# Reading an antibody interface on a PNPOx-like domain

## The target and its site

What are we trying to bind? The target is a pyridoxamine 5'-phosphate oxidase N-terminal domain-containing protein from Actinomycetes, and the sequence may be one domain of it. The family takes its name from an enzyme that makes the active form of vitamin B6.

Target sequence: MARLTDEVRRLFDDKNFAVLSTVEPDGAPHSTVVWVKRDEDDLLFALPRSRRKTANLYRDPRVSVAIFDPAGPYESVQVQGVAALQDDPDGTLIDELSHEYTGGPYPGFAGPNPEWVIARVTVEKVFSPWPA

The binder is an antibody Fv, a heavy-chain variable domain (H:) paired with a light-chain one (L:). Residues with a prefix belong to the binder, and those without belong to the target. Numbering runs sequentially along each chain, so it will not match the usual antibody schemes.

Starting design: VH: EVQLQQSGPELVKPGASVKISCKTSGYYFDDYFMYWVKQSLGKSLEWIGGNDVETDKKTYKQFFKGKATLTVDKSSSTAYMELRSLTSEDSAVYYCARALSDPILAMLFWGQGTSVTVSS VL: DIVMTQSQKFMSTSVGDRVSVTCKSSQNVYLNLAWYQQKPGQSPKALIYSASTRQSGVPDHFTGSGSGTDFTLTISNVQSADLAEYFCQQYNSAPMTFGGGTKLEIK

This is the structural model for those sequences.
């Protein structure tokens, strides 16, 4: 299991947008921009159960995550790892992330609210521009 | 390119029903929420409701429960709204719109609109 | 339901001017606010989401600001192509609601 250095941790903690890549049935990458929470050396993503990326992870847990600060985009980080999926029926993670990124609650609770899943990524490799 | 192409204008009699289509392209149809909006003459915009396309789970504004029925056909990437028991108050332009993303529910992609005119 | 109020229904201006369209919500909507432009005979087009984030392709003379209950769309250096109606919309909670609109007229 890889440890995240302080510089990498700050990049994930600073409310930057992450690109989450998953594996399609034919092996092609599928990438979307997502919010991320760091939990020690793990990365957490709030995903609706019904989305393509979530179906991909149930079949093939391999992920790649890219993240950068738009103010310095060339100093980007890539992480590779595997996802474990857990139901989050109360949407606690998406609501927490909504407060962090937008300053307010997740607005979908009072509307078309999907079944939420947490993808916990155990980090296996970190590629960063900074010394370890 | 994301495109939402709606069916053409409808001129209908009171008491009839109409079904408006919204054919989508340029994205995975089942990855996003779909919304429907009414714009009455005099320019107010009113949210009717929405679908989670993958599950076909629906949410309606209370006033539109019983008036509108939202459905999807995943095989043709098409969303539908049926309006029943039409009256002159249903005369409006109706739009389909797609949310930006799962956490950001702003309506960033709009169809061209479908005019419905109810006349006696 | 959250009521969105645009107190000015009409605004008349000249090319090159700076105008501000205001929007007030009856409840805290945090940053869950969007602005739409609707030109005559066209569907609405998104300008701003998350109160201040410009959608790709929107000219930088459109600026969104505010949070909570008070929001402003600022159009600096108004162009003739900015002749349109502007709507705010909250997506904080269902039912999602729109302001009544502000028509911008170019002299």
């Amino acid at each position: 299991m890889a440890r995240l250095t302080d510089e990498v941790r700050r990049l994930f903690d600073d409310k930057n947008f992450a690109v989450l890549s998953t594996v399609e049935p034919d092996g092609a990458p599928h990438s979307t921009v997502v919010w991320v929470k760091r939990d020690e050396d793990d990365l957490l993503f709030a995903l609706p159960r019904s989305r393509r990326k979530t179906a991909n992870l149930y079949r093939d847990p391999r992920v790649s995550v890219a993240i950068f600060d738009p103010a310095g985009p060339y100093e980007s980080v890539q992480v590779q790892g595997v996802a474990a999926l857990q139901d989050d029926p109360d949407g606690t993670l998406i609501d927490e992330l909504s407060h962090e990124y937008t300053g307010g609650p997740y607005p979908g609770f009072a509307g078309p609210n999907p079944e939420w899943v947490i993808a916990r990524v155990t980090v296996e490799k970190v590629f960063s521009p900074w010394p370890a | 390119e994301v495109q939402l192409q709606q069916s053409g204008p409808e001129l209908v009699k009171p008491g009839a029903s109409v079904k408006i289509s919204c054919k989508t392209s340029g994205y995975y149809f089942d990855d996003y929420f779909m919304y429907w909006v009414k714009q009455s003459l005099g320019k107010s915009l009113e949210w009717i409701g929405g679908n989670d396309v993958e599950t076909d789970k629906k949410t309606y504004k209370q006033f539109f429960k019983g008036k509108a029925t939202l459905t999807v056909d995943k095989s043709s990437s098409t969303a539908y709204m049926e309006l029943r028991s039409l009256t002159s108050e249903d005369s409006a332009v109706y739009y389909c719109a797609r949310a930006l993303s799962d956490p950001i529910l702003a309506m960033l992609f709009w169809g061209q609109g479908t005019s419905v005119t109810v006349s006696s | 339901d959250i009521v969105m109020t645009q107190s000015q229904k009409f605004m008349s201006t000249s090319v090159g001017d700076r105008v501000s369209v205001t929007c007030k919500s009856s409840q805290n909507v945090y940053l869950n606010l969007a602005w739409y432009q609707q030109k005559p005979g066209q569907s609405p087009k998104a300008l701003i989401y998350s109160a201040s984030t410009r959608q790709s392709g929107v000219p930088d003379h459109f600026t969104g600001s505010g949070s909570g209950t008070d929001f402003t769309l600022t159009i600096s250096n108004v162009q003739s192509a900015d002749l349109a109606e502007y709507f705010c919309q909250q997506y904080n909670s269902a039912p999602m609601t729109f302001g009544g609109g502000t028509k911008l007229e170019i002299k």

What does the site offer? Arg51 and Arg52 bring positive charge, with His30 and Ser50 also in the area. Trp35 is a large aromatic surface. A loop rich in glycine and proline, from Gly103 through Pro114, supplies backbone and small nonpolar patches.

Every structure and every effect on binding described here is computed: reasonable guesses from a structure prediction model, not laboratory measurements. Each variant below is compared with the template, the best design so far.

## The glycine-proline loop and the arginine strip

Q: L:Tyr30 lies in CDR-L1. What happens when a long, positively charged side chain replaces it, as in L:Y30K?

A: Predicted affinity falls sharply, and the template stays as it is. The tyrosine rests against Gly103, Gly104 and Pro105. The model does not place the lysine with confidence, so its contacts are unclear. A likely reason is that lysine gives up an aromatic ring that suits this small, largely nonpolar surface.

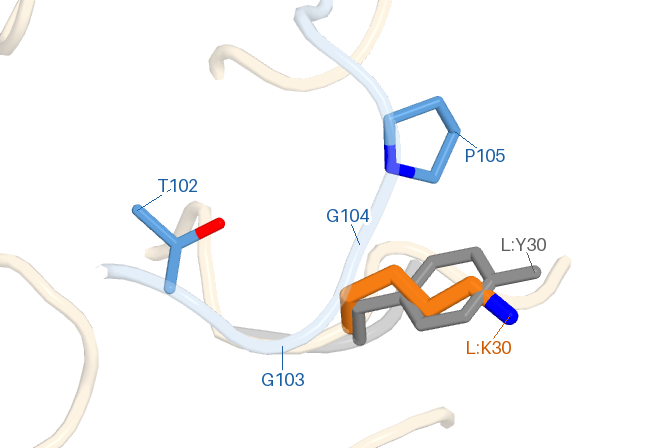
Close-up of L:Y30K, with the old side chain in gray, the new one in orange and target residues Thr102, Gly103, Gly104 and Pro105 in blue. The close-ups each come from a single predicted structure, whose polar contacts are dashed; the discussion ignores those that don't recur across predictions.

Q: H:Tyr28 sits in CDR-H1. What does proline do there, in H:Y28P?

A: This substitution is predicted to destabilize the complex, so the template is kept. H:Tyr28 lies against His30 and Arg52, whereas the proline has no reliable modelled position. The loss of a broad aromatic side chain probably matters, since proline is smaller and cannot cover the same surface.

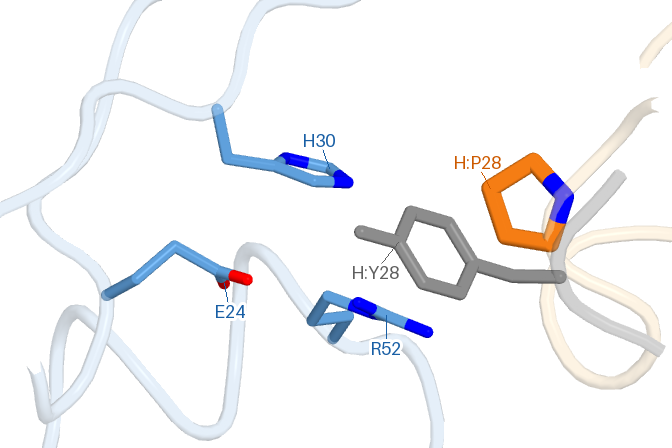
Close-up of H:Y28P with target residues Glu24, His30 and Arg52.

## Trp35 and its surroundings

Q: H:Pro103 is in CDR-H3. How does the design respond to a flexible, negatively charged residue, H:P103E?

A: The variant comes out far ahead in the prediction and becomes the new template. Proline and glutamate both sit against Trp35, so the listed contacts do not explain the size of the gain. Perhaps an acidic side chain simply suits this spot better than a nonpolar one, but no new partner is seen to prove it.

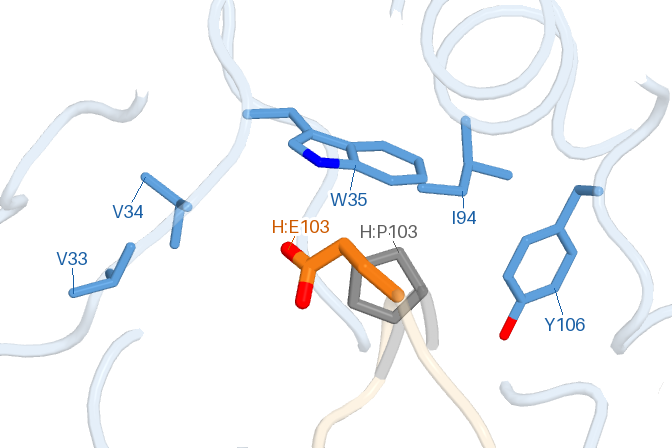
Close-up of H:P103E with target residues Val33, Val34, Trp35, Ile94 and Tyr106.

Q: Back in CDR-L1, L:Y30F removes only the hydroxyl of L:Tyr30. Does that hydroxyl matter?

A: Predicted binding is about the same, and the template is unchanged. Tyrosine and phenylalanine both lie against Gly104 and Pro105. The inference is that the aromatic ring does most of the work here and the hydroxyl adds little.

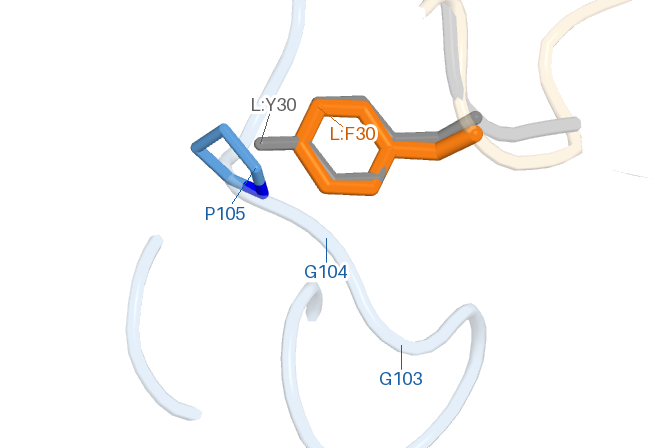
Close-up of L:Y30F with target residues Gly103, Gly104 and Pro105.

Q: L:Tyr49 is a framework residue. What if it grows into tryptophan, L:Y49W?

A: Predicted affinity hardly moves, so the template stands. Neither the tyrosine nor the tryptophan has a steady contact with the target, which fits a neutral result.

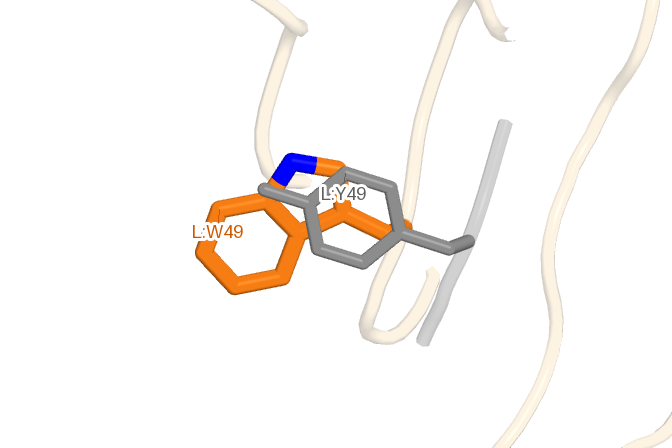
Close-up of L:Y49W, with no target residue close enough to be drawn.

## Ser50 and the loop beyond it

Q: Two substitutions now come together, one in CDR-H2 and one in CDR-L2: H:E54I/L:T53Y. What does the pair do?

A: The pair roughly matches the template in the prediction and is not carried forward. H:Glu54 sits against Ser50, and so does the isoleucine. L:Thr53 has no steady partner, while the new tyrosine only grazes Phe17. Elsewhere, H:Asp31 loses a hydrogen bond to the backbone of Arg52. Small effects may be cancelling, but the pair cannot show what each substitution does alone.

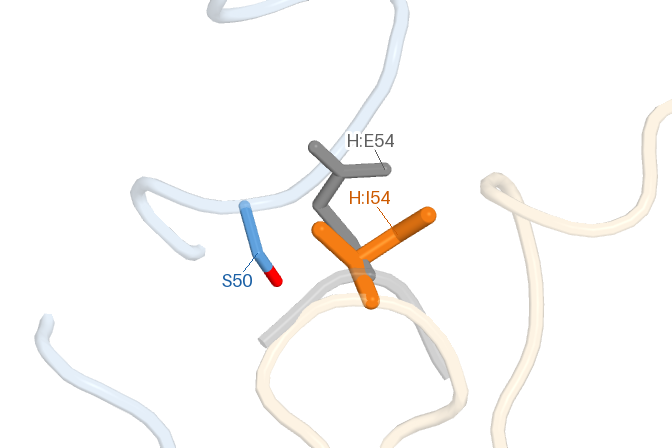
Close-up of H:E54I with target residue Ser50.

Q: L:Tyr30 can also be exchanged for a nonpolar residue without a ring, L:Y30I. Is being greasy enough?

A: Predicted binding is weaker, and the template remains. The tyrosine touches Gly104 and Pro105; the isoleucine keeps Gly104 but loses Pro105. Set beside the neutral phenylalanine, this suggests that the flat aromatic ring matters, not just nonpolar character.

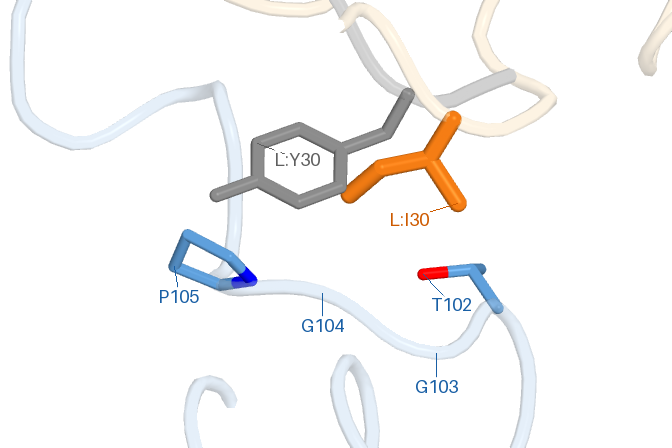
Close-up of L:Y30I with target residues Thr102, Gly103, Gly104 and Pro105.

Q: What follows when CDR-H3 and CDR-L1 change at once, in H:L105S/L:Y30K?

A: The double variant falls far behind in the prediction, leaving the template in place. H:Leu105 lies against Pro107 and Pro112, and L:Tyr30 against Gly104 and Pro105. Neither replacement has a confident modelled position. L:Y30K alone was just as damaging in the starting design, so it may account for much of the loss; the share due to the small, polar serine is unknown.

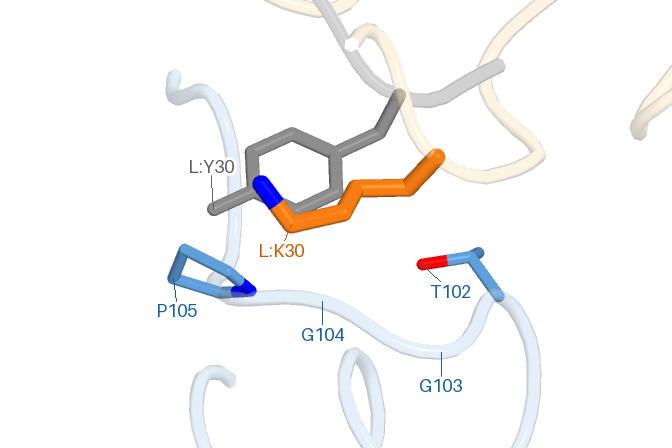
Close-up of L:Y30K with target residues Thr102, Gly103, Gly104 and Pro105.

## The proline loop and Trp35

Q: In CDR-H1, H:D30E/H:F33A lengthens an acid and shrinks an aromatic residue. How does that balance out?

A: The pair is predicted to destabilize the complex, and the template holds. H:Glu30 keeps the salt bridge that H:Asp30 makes with Arg52. H:Phe33 sits against Pro112, but H:Ala33 reaches no further than a slight touch on Arg51, although H:Tyr35 gains contact with Pro112. The lost bulk at position 33 is the likelier cause, though the two substitutions are not separated.

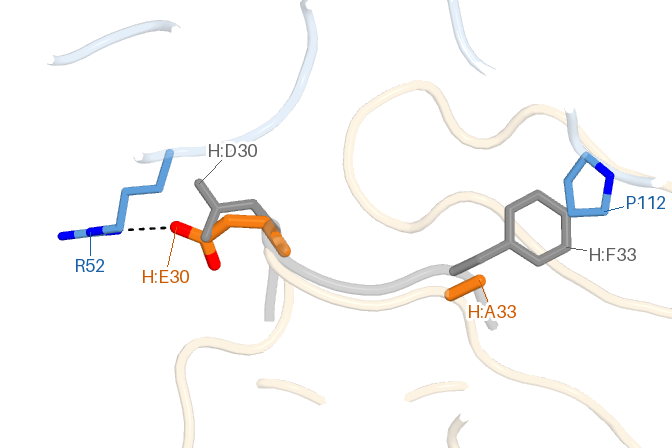
Close-up of H:D30E/H:F33A with target residues Arg52 and Pro112.

Q: L:Ser93 belongs to CDR-L3. Does L:S93A, which removes its hydroxyl, change anything?

A: There is no real shift in predicted affinity, and the template is retained. Serine brushes Pro107 and Ala110, and alanine brushes only Pro107. With contacts this slight on both sides, little seems to depend on the residue.

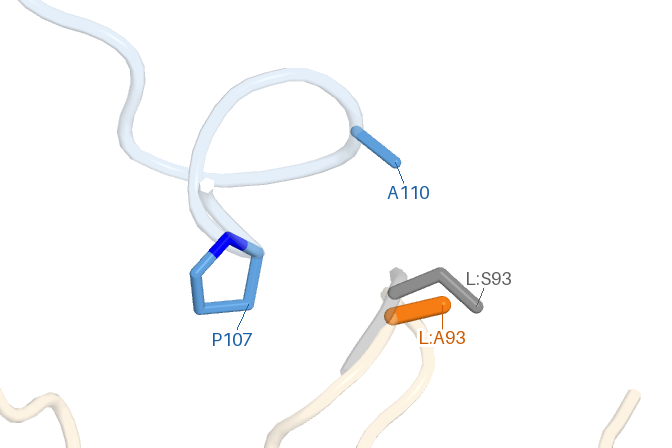
Close-up of L:S93A with target residues Pro107 and Ala110.

Q: H:F33I/H:E103D changes CDR-H1 and CDR-H3 together, trading an aromatic for a branched nonpolar residue and shortening an acid. What is the result?

A: The variant is predicted to stabilize the complex, and it becomes the template. H:Ile33 still covers Pro112, as H:Phe33 did. H:Asp103 stays against Trp35 and adds a hydrogen bond to that residue's backbone, which H:Glu103 lacks. H:Asp52 gains contact with Pro112 but gives up a hydrogen bond to Ser50. The new bond at Trp35 is a plausible source of the gain, yet the two substitutions were made together, so neither can claim it.

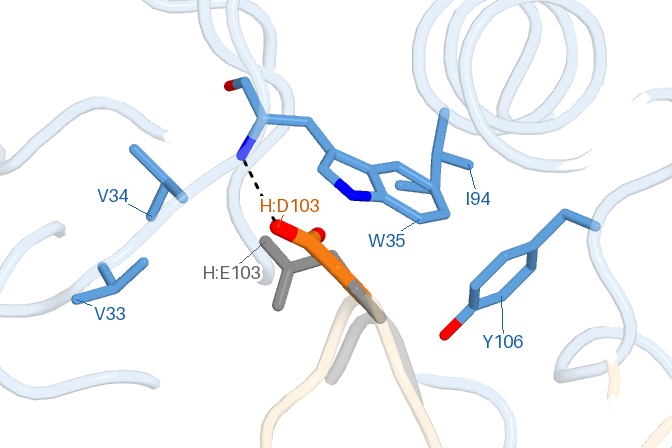
Close-up of H:E103D with target residues Val33, Val34, Trp35, Ile94 and Tyr106.

## His30, Arg52 and the outer contacts

Q: What does an acid at H:Tyr28 do when L:Tyr49 also changes, in H:Y28D/L:Y49W?

A: Predicted affinity falls, and the template does not change. H:Tyr28 covers His30 and Arg52. H:Asp28 hydrogen-bonds to His30 and forms a salt bridge with Arg52, while L:Trp49 now meets Phe17. H:Ile104 also reaches Phe17 and L:Ala94 reaches Phe109, but H:Lys57 loses its hydrogen bond to the backbone of Asn113. New polar contacts evidently do not guarantee a better prediction, and the pair does not say which substitution costs more.

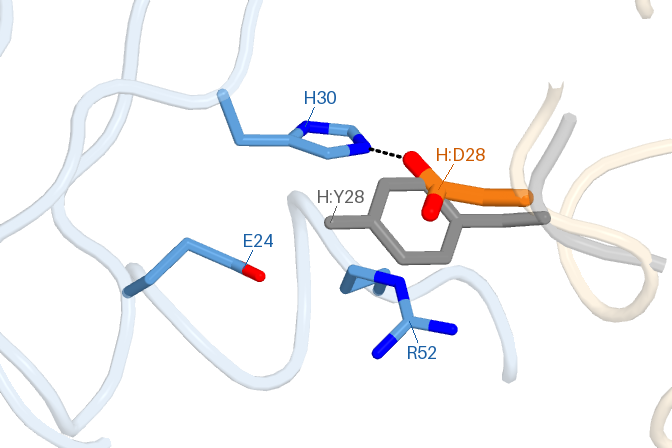
Close-up of H:Y28D with target residues Glu24, His30 and Arg52.

Q: And H:Y28D by itself?

A: It too comes out behind in the prediction, so the template stays. The aspartate makes the same bonds to His30 and Arg52, but H:Asp30 loses its own salt bridge with Arg52. H:Ile33 and H:Asp52 also lose contact with Pro112, despite new contacts from H:Ile104 to Phe17 and from H:Leu105 and L:Ala94 to Phe109. The new acid seems to replace an existing charge pair rather than add one, at the price of an aromatic ring.

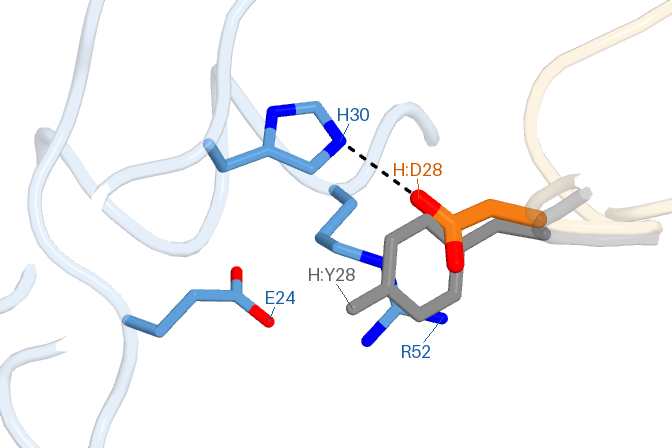
Close-up of H:Y28D alone with target residues Glu24, His30 and Arg52.

Q: H:Asn51 lies in CDR-H2. Can the larger, aromatic histidine of H:N51H find more to do?

A: Predicted binding stays level, and the template is kept. Asparagine and histidine each make only marginal contact with Pro112, so there is little for the substitution to alter.

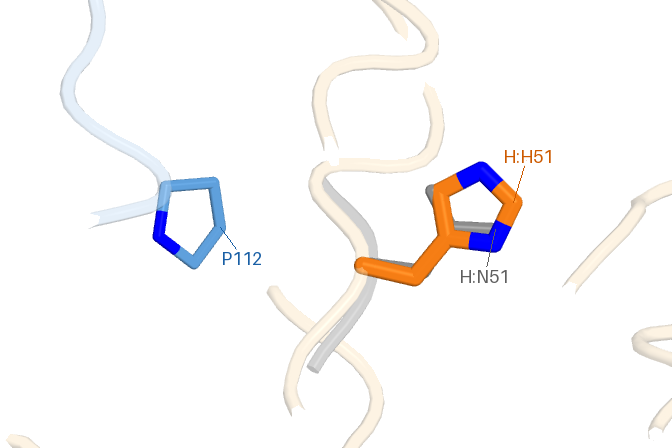
Close-up of H:N51H with target residue Pro112.

Q: What does L:Y49W do alone in the present template?

A: It makes no clear difference to predicted affinity, and the template is not replaced. L:Tyr49 has no steady contact, whereas the tryptophan meets Phe17, as does H:Ile104. These extra nonpolar contacts appear to add little; the contacts do not show why.

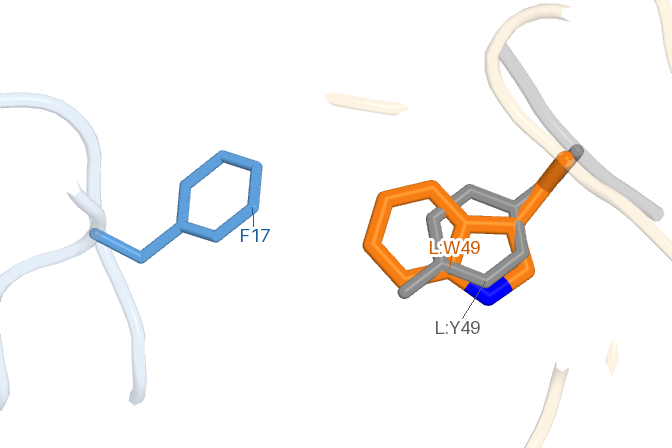
Close-up of L:Y49W with target residue Phe17.

## The complete design

The best design overall is the H:F33I/H:E103D variant. Relative to the starting design it carries H:F33I and H:P103D, and its predicted binding is far stronger. Confidence in the modelled interface is moderate, and whether it binds in reality is unknown.

Final design: VH: EVQLQQSGPELVKPGASVKISCKTSGYYFDDYIMYWVKQSLGKSLEWIGGNDVETDKKTYKQFFKGKATLTVDKSSSTAYMELRSLTSEDSAVYYCARALSDDILAMLFWGQGTSVTVSS VL: DIVMTQSQKFMSTSVGDRVSVTCKSSQNVYLNLAWYQQKPGQSPKALIYSASTRQSGVPDHFTGSGSGTDFTLTISNVQSADLAEYFCQQYNSAPMTFGGGTKLEIK

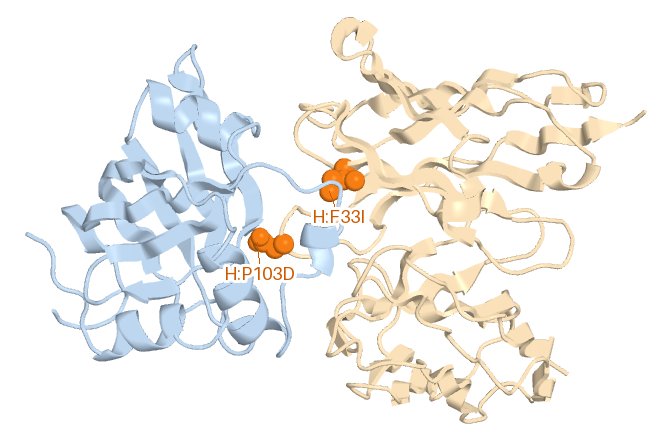
The whole final complex, with the target in pale blue, the binder in pale orange and the side chains that differ from the start as orange spheres.

## What this target wants from a binder

At Trp35, the predictions favor an acid at H:103. Glutamate far outdoes proline, and aspartate arrives with a further gain, though that step also includes H:F33I.

At the glycine-proline loop, they favor an aromatic ring at L:30. Tyrosine and phenylalanine are equivalent, isoleucine is worse and lysine is far worse. Pro112 appears to want nonpolar bulk from H:33: isoleucine serves in the best design, while alanine appears only in a weaker pair. H:Leu105 is best left nonpolar, although serine there was tested only alongside a damaging partner.

Around the arginines, the predictions favor keeping H:Tyr28 over proline or aspartate, even though aspartate gains a salt bridge. In the final model, H:Asp30 pairs with Arg52, while H:Asp52 and H:Asp102 pair with Arg51. Those acids are worth keeping, though their value is inferred from contacts rather than tested singly.

H:51, L:49 and L:93 tolerate the substitutions tried, with little predicted benefit. The broader lesson is to avoid trading a well-placed ring for a charge, and not to assume that a new contact means stronger binding.